# A nanobody against a 4Fe-4S binding protein from Myxococcia

Target, the 4Fe-4S binding protein (possibly a single domain): MKVLTPHPEKCQGAFACVHACAKVLNKKDDLAHSAIRPRKTHQGFAFTVCNQCGECIAVCPTGALRRNKAGTVLIQRDLCVGCLMCIGFCPHKAMFRVPGTATPFKCTSCGNCVKACPHGALSLEAQDHANLPV

Starting nanobody, numbered sequentially rather than by an antibody scheme: QVQLQESGGGVVGPGGSLRLACAFSGRTFKSYDMAWFRQTPGEERDFVAAIYWGESEISYGDFVEGRFTITRDNAKNTVNLQMNFLKPEDTADYYCAARDPRYRRRKLAYWGQGTQVTVSS

Structure prediction before any mutation:
Amino acid sequence: MKVLTPHPEKCQGAFACVHACAKVLNKKDDLAHSAIRPRKTHQGFAFTVCNQCGECIAVCPTGALRRNKAGTVLIQRDLCVGCLMCIGFCPHKAMFRVPGTATPFKCTSCGNCVKACPHGALSLEAQDHANLPV
Amino acid sequence: QVQLQESGGGVVGPGGSLRLACAFSGRTFKSYDMAWFRQTPGEERDFVAAIYWGESEISYGDFVEGRFTITRDNAKNTVNLQMNFLKPEDTADYYCAARDPRYRRRKLAYWGQGTQVTVSS
């Protein structure tokens, strides 16, 4: 599977990744609608980003969270009941909800943030998922 | 079988404090991740706080802003939510939840019945 991988040492704070992600996932342009969340720290930058670990699959009561053929964890909206277990139990804090909606959103490994970053601070990298929730 | 029972809800004035408790009935409490959620009638659910197995990781919803503290007592099989500086916006039903991370390939999560918190002038 392809996993979005940050390289914080290369980030210079353009945050084009936020705008690209928010536009693709939610037709917006701000941090609250982005599944990738960079932040300024004393030492530079840090990222909140989903690594497709599948812990959200394990807690979903309806089976709305499942992997596609590529191994990416996706949300089937018509099965989601809005319980938010997947938000509360995400070990990376990378599951989000748009205000005014019940269904959460997450990184889909689409790569638009990689294309948008002018400094190469993001990549999609192949990962083995044989021992992860399916 | 896991059962969760919330307690400690009630009515309090603005700026007041409440302590919620979640009693866990079942085997191996110390291996469970525990969380609090809340919901006001007619509104979407909010994530409040989570405390993971091993007690080293804690997560809070953004609206908490340092006002709430989640703790767990593995000897008493309880999770607590200390709520300080309560605002009328904190009025909601508060729900305890549990999941066993050892069953990563199985969907095993539990909810409590909820306890009502009302913050009124």
């Amino acid at each position: 599977m392809k996993v979005l991988t940050p390289h914080p040492e290369k980030c210079q704070g353009a945050f084009a990744c936020v705008h690209a992600c928010a536009k693709v996932l939610n037709k917006k342009d701000d941090l609250a609608h982005s599944a990738i969340r960079p932040r300024k720290t004393h030492q530079g930058f840090a990222f909140t980003v989903c690594n497709q670990c599948g812990e959200c699959i394990a807690v979903c009561p309806t089976g709305a969270l499942r992997r596609n053929k590529a191994g990416t964890v996706l949300i089937q909206r018509d099965l989601c009941v809005g319980c938010l277990m997947c938000i509360g139990f995400c070990p990376h804090k990378a599951m989000f909800r748009v205000p005014g909606t019940a269904t959460p959103f997450k990184c889909t490994s689409c790569g638009n943030c990689v294309k948008a970053c002018p400094h190469g601070a993001l990549s999609l990298e192949a990962q083995d998922h044989a021992n992860l929730p399916v | 079988q896991v059962q969760l029972q919330e307690s400690g809800g009630g009515v309090v004035g603005p700026g007041g404090s409440l302590r919620l408790a979640c009693a866990f009935s079942g085997r191996t409490f110390k291996s469970y991740d525990m969380a609090w959620f809340r919901q006001t009638p007619g509104e979407e659910r909010d994530f409040v706080a989570a405390i993971y197995w091993g007690e080293s990781e804690i997560s809070y919803g953004d609206f908490v802003e340092g006002r709430f503290t989640i703790t767990r007592d593995n000897a008493k099989n309880t999770v607590n939510l200390q709520m300080n500086f309560l605002k009328p916006e904190d009025t909601a039903d508060y729900y305890c939840a549990a999941r066993d991370p050892r069953y990563r390939r199985r969907k095993l999560a539990y909810w409590g019945q909820g306890t009502q918190v009302t913050v009124s002038s």

All structures and outcomes described here were predicted by computer, and none was measured in an experiment.

## CDR2 and the target's Gly88–Pro91 segment

The first trial made the mutation Y52F in CDR2. Tyr52 had packed against the target's Phe89 and hydrogen-bonded to the backbone of its Gly88 and Cys90. Predicted affinity was much higher, and the mutant became the template, the design on which subsequent mutations were made. Phe52 gave up the hydrogen bonds and lay against the target's Phe89, Cys90 and Pro91, while the binder's Ala97 lost contact with target Met85. Without its hydroxyl, the ring probably settled better onto this largely nonpolar patch.

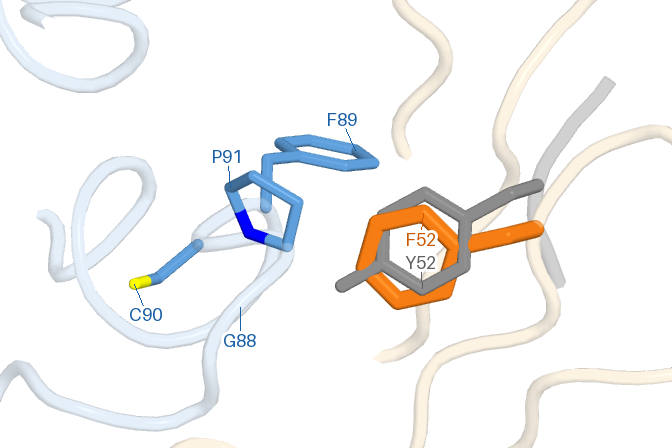
Y52F beside target Gly88, Phe89, Cys90 and Pro91, with the old side chain in gray, the new one in orange and the target's residues in blue. Each close-up shows one of several predicted models, with close polar atoms joined by dashes; the text follows the consensus of the predictions, so the two can differ.

Next, F52S replaced that ring, which rested on target Phe89, Cys90 and Pro91, with a small polar side chain. The modelled interaction became much weaker, and Phe52 was kept. Ser52 made no lasting contact with the target. The binder's Ile58 also lost a backbone hydrogen bond to target Lys93, although its Trp111 gained a contact with target Cys83. Serine was presumably too short to cover the patch.

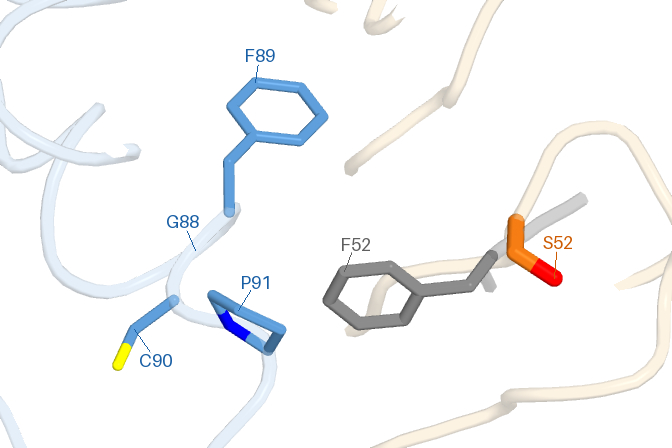
F52S with target Gly88, Phe89, Cys90 and Pro91.

## CDR3 and the target's helices

In CDR3, Arg99 formed a salt bridge with the target's Glu55 and leaned on its Val59 and Phe89. The mutation R99Y lowered predicted affinity sharply and was discarded. Tyr99 hydrogen-bonded to Glu55 and packed against the target's Ala58, Val59 and Phe89, so it still had plenty to touch. The likely deficit was charge, since a neutral hydroxyl cannot complement a carboxylate as a guanidinium group does.

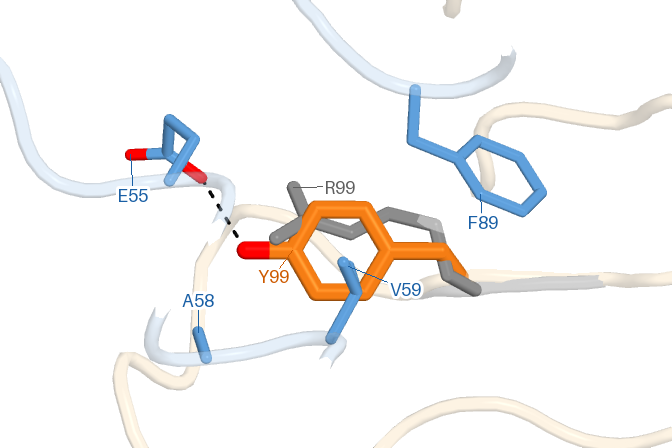
R99Y with target Glu55, Ala58, Val59 and Phe89.

A97L enlarged a residue at the base of CDR3 whose methyl group touched target Phe89. The modelled interaction was far weaker, and the template kept its alanine. No reliable binding arrangement emerged for the mutant, so its contacts could not be described. One plausible reading is that leucine took up space needed by the target's ring.

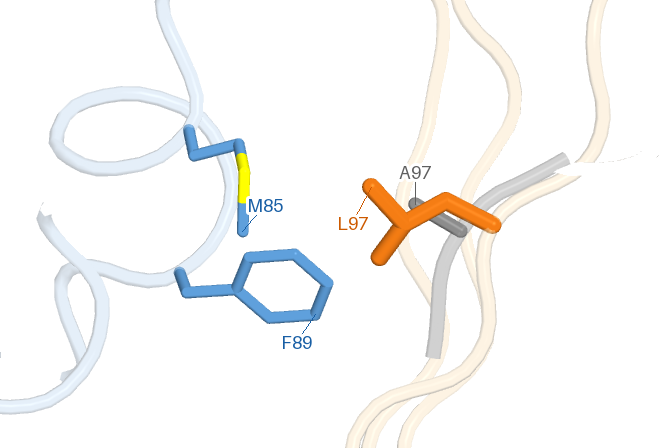
A97L with target Met85 and Phe89.

Arg104, further along CDR3, also paired with the target's Glu55, and it packed against target Pro133. With R104Y, predicted affinity fell, and the mutation was dropped. Tyr104 only grazed Pro133 and made no salt bridge, while the binder's Glu44 lost its packing against target Gly100. As at position 99, removing a positive charge near Glu55 was a likely cause, though the penalty here was smaller.

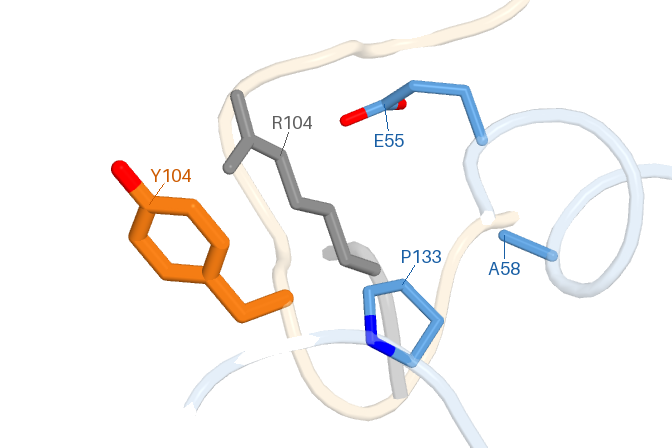
R104Y with target Glu55, Ala58 and Pro133.

L108S altered a CDR3 leucine that had no consistent contact with the target in the template. The modelled interaction grew stronger, and this design, carrying Y52F and L108S, became the new template. Ser108 bonded to the backbone of target Ala58 through both its own backbone and its side chain. Those hydrogen bonds may have helped, but the benefit could equally have come from shedding a bulky side chain and letting the loop sit more comfortably beside the helix.

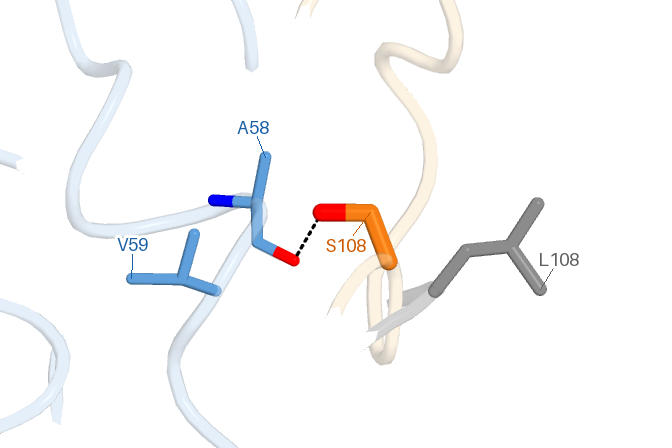
L108S with target Ala58 and Val59.

The neighboring Ala109 rested against the target's Met85, and A109S added a hydroxyl to it. Predicted affinity was essentially unchanged, so the template stayed as it was. Ser109 kept the Met85 contact and hydrogen-bonded to the backbone of target Val59, but the binder's Ser108 lost its backbone-to-backbone bond with target Ala58. The gain and the loss may simply have cancelled.

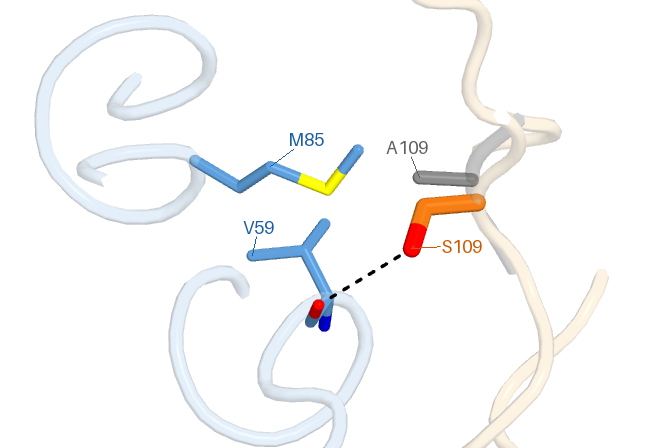
A109S with target Val59 and Met85.

## Main-chain and glancing contacts of the three loops

I58T changed a CDR2 residue that met the target through a backbone hydrogen bond to Lys93. The modelled interaction was about as strong as before, and the mutation was not adopted. Thr58 made the same bond. Elsewhere, the binder's Glu57 came to rest on Lys93 and its Glu44 stopped packing on target Gly100. A contact made by the main chain was probably indifferent to this exchange of one branched side chain for another.

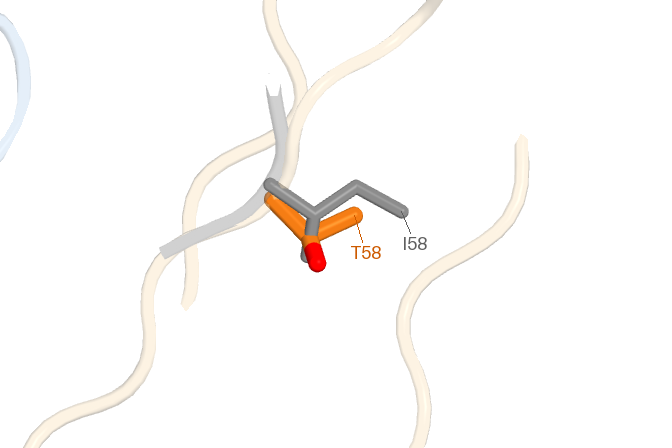
I58T, with no target residue near enough to be drawn.

Arg105 in CDR3 only brushed the target's Ala58. The trial of R105F left predicted affinity about level, and arginine stayed. Phe105 packed against the target's Leu132 and Pro133, while the binder's Ser108 lost its side-chain hydrogen bond to Ala58. The new nonpolar contact, close to the end of the target chain, may have been worth little or been offset by that loss.

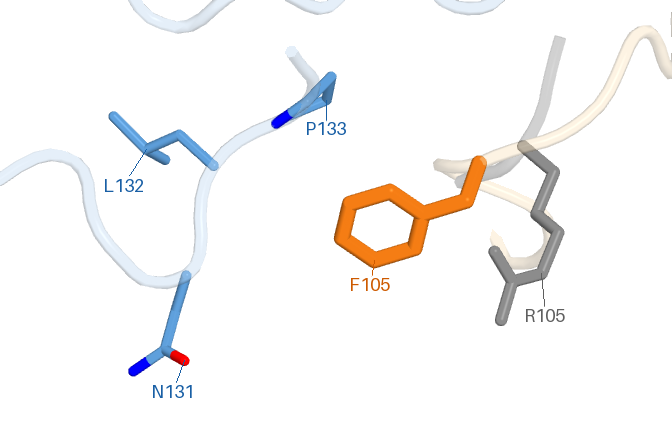
R105F with target Asn131, Leu132 and Pro133.

K107G removed the side chain of a CDR3 residue whose backbone was hydrogen-bonded to that of target Ala58. The modelled interaction hardly changed, and the template retained lysine. Gly107 preserved the bond, suggesting that this position contributed through its main chain. Unlike the charges at positions 99 and 104, this one had no acidic partner on the target in the template and appeared dispensable.

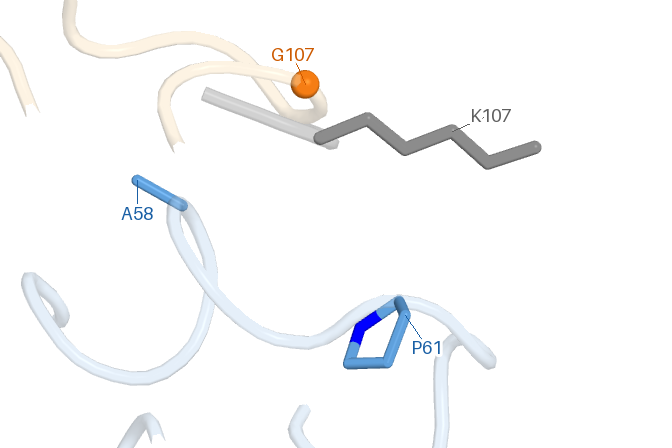
K107G with target Ala58 and Pro61.

In CDR1, M34I replaced a methionine that made only fleeting contact with target Phe89. Predicted affinity stayed much the same, and the mutation was set aside. Ile34 was just as marginal a neighbor of Phe89. This position usually points into the core of a nanobody, which would explain why a hydrophobic exchange had little effect at the interface.

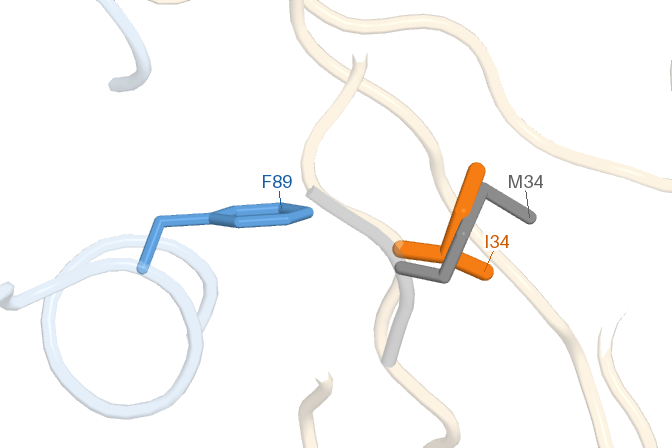
M34I with target Phe89.

S108G took the side chain from the CDR3 serine that was hydrogen-bonded to the backbone of target Ala58. There was no appreciable change in the modelled interaction, and Ser108 remained. Gly108 scarcely reached Ala58 and made neither of the serine's bonds. This shed light on L108S: because glycine did about as well without those bonds, the earlier gain more likely reflected the removal of leucine than the addition of a hydroxyl.

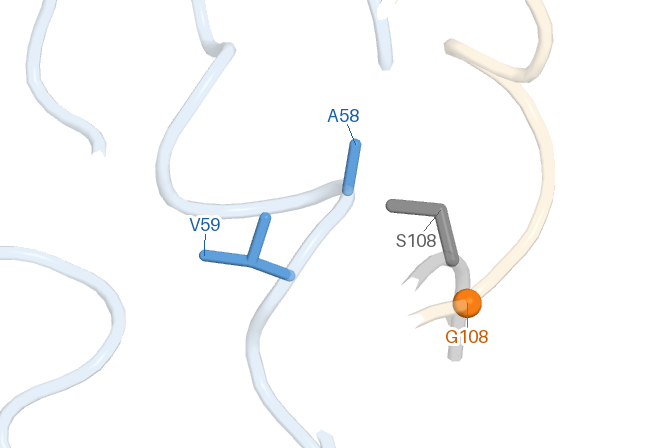
S108G with target Ala58 and Val59.

## CDR2 and CDR3 around the target's Phe89 and Lys93

R99L put a purely nonpolar side chain in place of the arginine that paired with target Glu55 and packed on target Val59 and Phe89. Predicted affinity dropped steeply, and the template was left alone. Leu99 kept the packing but lost the salt bridge, and the surrounding contacts shifted. The binder's Lys107 took up Glu55, its Arg106 bonded to the backbone of target Cys60, and its Phe37 reached Phe89, while its Ser108 lost its bonds to target Ala58. A salt bridge from elsewhere in the loop apparently could not stand in for the one at position 99.

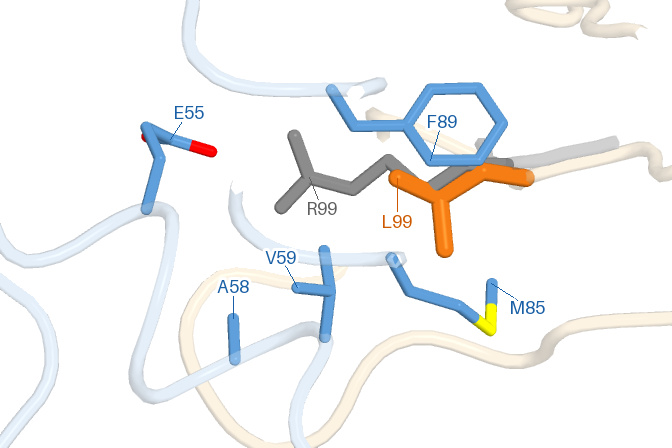
R99L with target Glu55, Ala58, Val59, Met85 and Phe89.

F52Y returned a hydroxyl to the CDR2 ring lying on target Phe89, Cys90 and Pro91, this time with Ser108 present in the binder. The modelled interaction weakened, and phenylalanine was retained. Tyr52 again hydrogen-bonded to the backbone of target Gly88 and Cys90, but the ring's packing was lost. New contacts of the binder's Ala109 with target Val59, and of its Trp111 with target Cys83, did not compensate. In both backgrounds, nonpolar packing at this position seemed to be worth more than the hydrogen bonds.

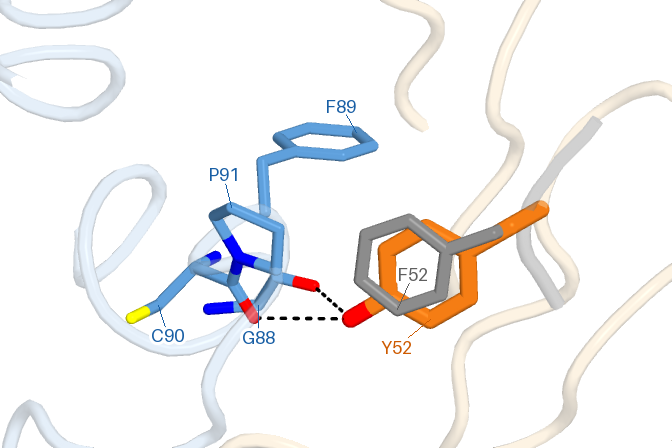
F52Y with target Gly88, Phe89, Cys90 and Pro91.

Ser59 of CDR2 lay against the target's Lys93, and S59D placed a negative charge there. Predicted affinity was similar to the template's, so the mutation was not carried forward. Asp59 touched Lys93 as serine had, without forming a salt bridge. Bringing opposite charges close together was evidently not enough, perhaps because the flexible lysine was equally well served by water.

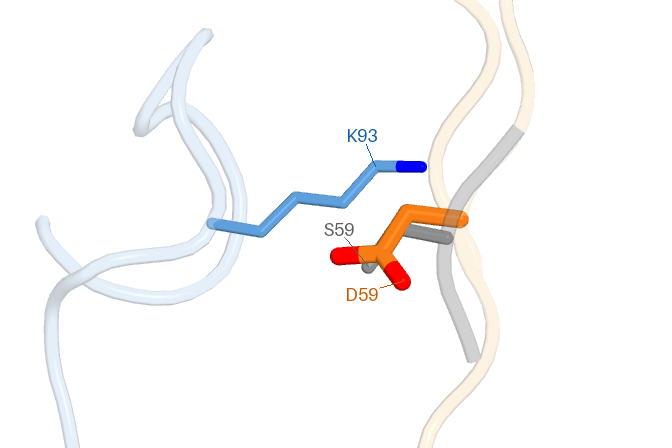
S59D with target Lys93.

R99K exchanged one basic residue for another at the CDR3 position that contacted target Glu55, Val59 and Phe89. The modelled interaction was weaker, though by less than with tyrosine or leucine, and Arg99 stayed. Lys99 kept the salt bridge and both packing partners, and the binder's Ala109 gained a contact with Val59. The contacts alone therefore did not explain the decline. Charge probably accounted for much of arginine's value, with its longer reach and flat, hydrogen-bonding guanidinium group supplying the rest.

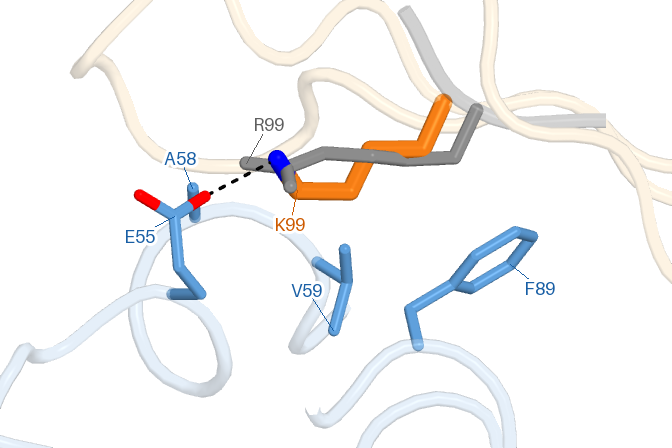
R99K with target Glu55, Ala58, Val59 and Phe89.

A50P changed a residue at the start of CDR2 that lightly touched target Gly88. Predicted affinity was lower, and the mutation was not kept. Pro50 touched Gly88 just as lightly, while the binder's Ser59 lost contact with target Lys93 and its Ala109 gained one with target Val59. These shifts offered no clear explanation. Proline has a constrained backbone and no amide hydrogen, so it may have distorted the strand leading to the binder's Phe52.

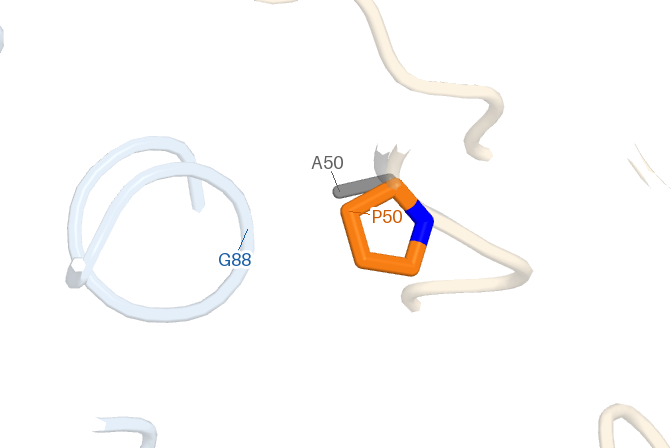
A50P with target Gly88.

A97K introduced a long, charged side chain where the CDR3 alanine sat against target Phe89. The modelled interaction became far weaker, and the template was unchanged. As with leucine, no trustworthy arrangement of the complex was obtained. That two chemically different, larger residues fared so poorly pointed to a lack of room, and lysine may also have paid for placing a charge in nonpolar surroundings.

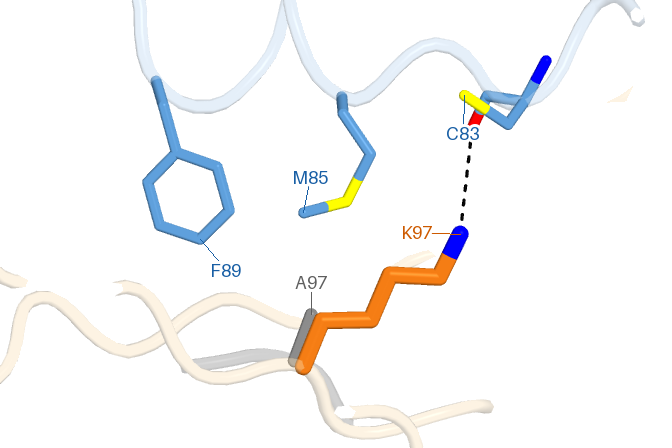
A97K with target Cys83, Met85 and Phe89.

## The complete interface

The best design carried two mutations, Y52F and L108S. Its predicted affinity was much higher than that of the starting nanobody, and its interface was modelled with confidence.

Final nanobody: QVQLQESGGGVVGPGGSLRLACAFSGRTFKSYDMAWFRQTPGEERDFVAAIFWGESEISYGDFVEGRFTITRDNAKNTVNLQMNFLKPEDTADYYCAARDPRYRRRKSAYWGQGTQVTVSS

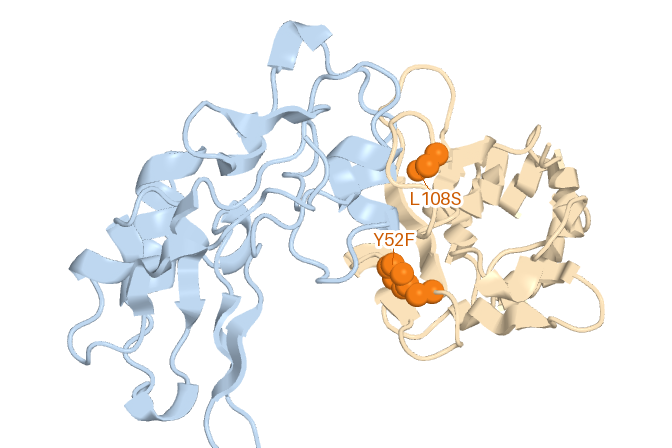
The final complex, with the target in pale blue, the binder in pale orange and the side chains that differ from the start as orange spheres.

## What this target wants from a binder

The modelled interface centered on the target's Phe89, which was surrounded by the binder's Asp33, Ala35, Phe52, Ala97 and Arg99. Framework residues Phe37, Phe47 and Trp111 covered the adjoining surface from target Leu84 to Gly88, and the binder's Asp46 and Glu57 formed salt bridges with target Arg97 and Lys93, respectively. These framework contacts and salt bridges were not tested by mutation, and neither were Asp33 and Ala35.

The predictions favored a nonpolar aromatic ring at binder position 52, with phenylalanine ahead of tyrosine and far ahead of serine. They favored arginine at 99, where it could pair with target Glu55 while packing on Val59 and Phe89, and lysine was only a partial substitute. Arginine was also preferred to tyrosine at 104, although it was not among the final model's steady contacts. Small residues suited two other binder positions: alanine at 97, and serine or glycine at 108.

The substitutions tried at binder positions 34, 58, 59, 105, 107 and 109 made little difference to predicted affinity, even when they added a contact. The changes to avoid, according to the predictions, were bulk at 97, leucine at 108, proline at 50, loss of the positive charges facing target Glu55, and trading the ring's packing at 52 for hydrogen bonds.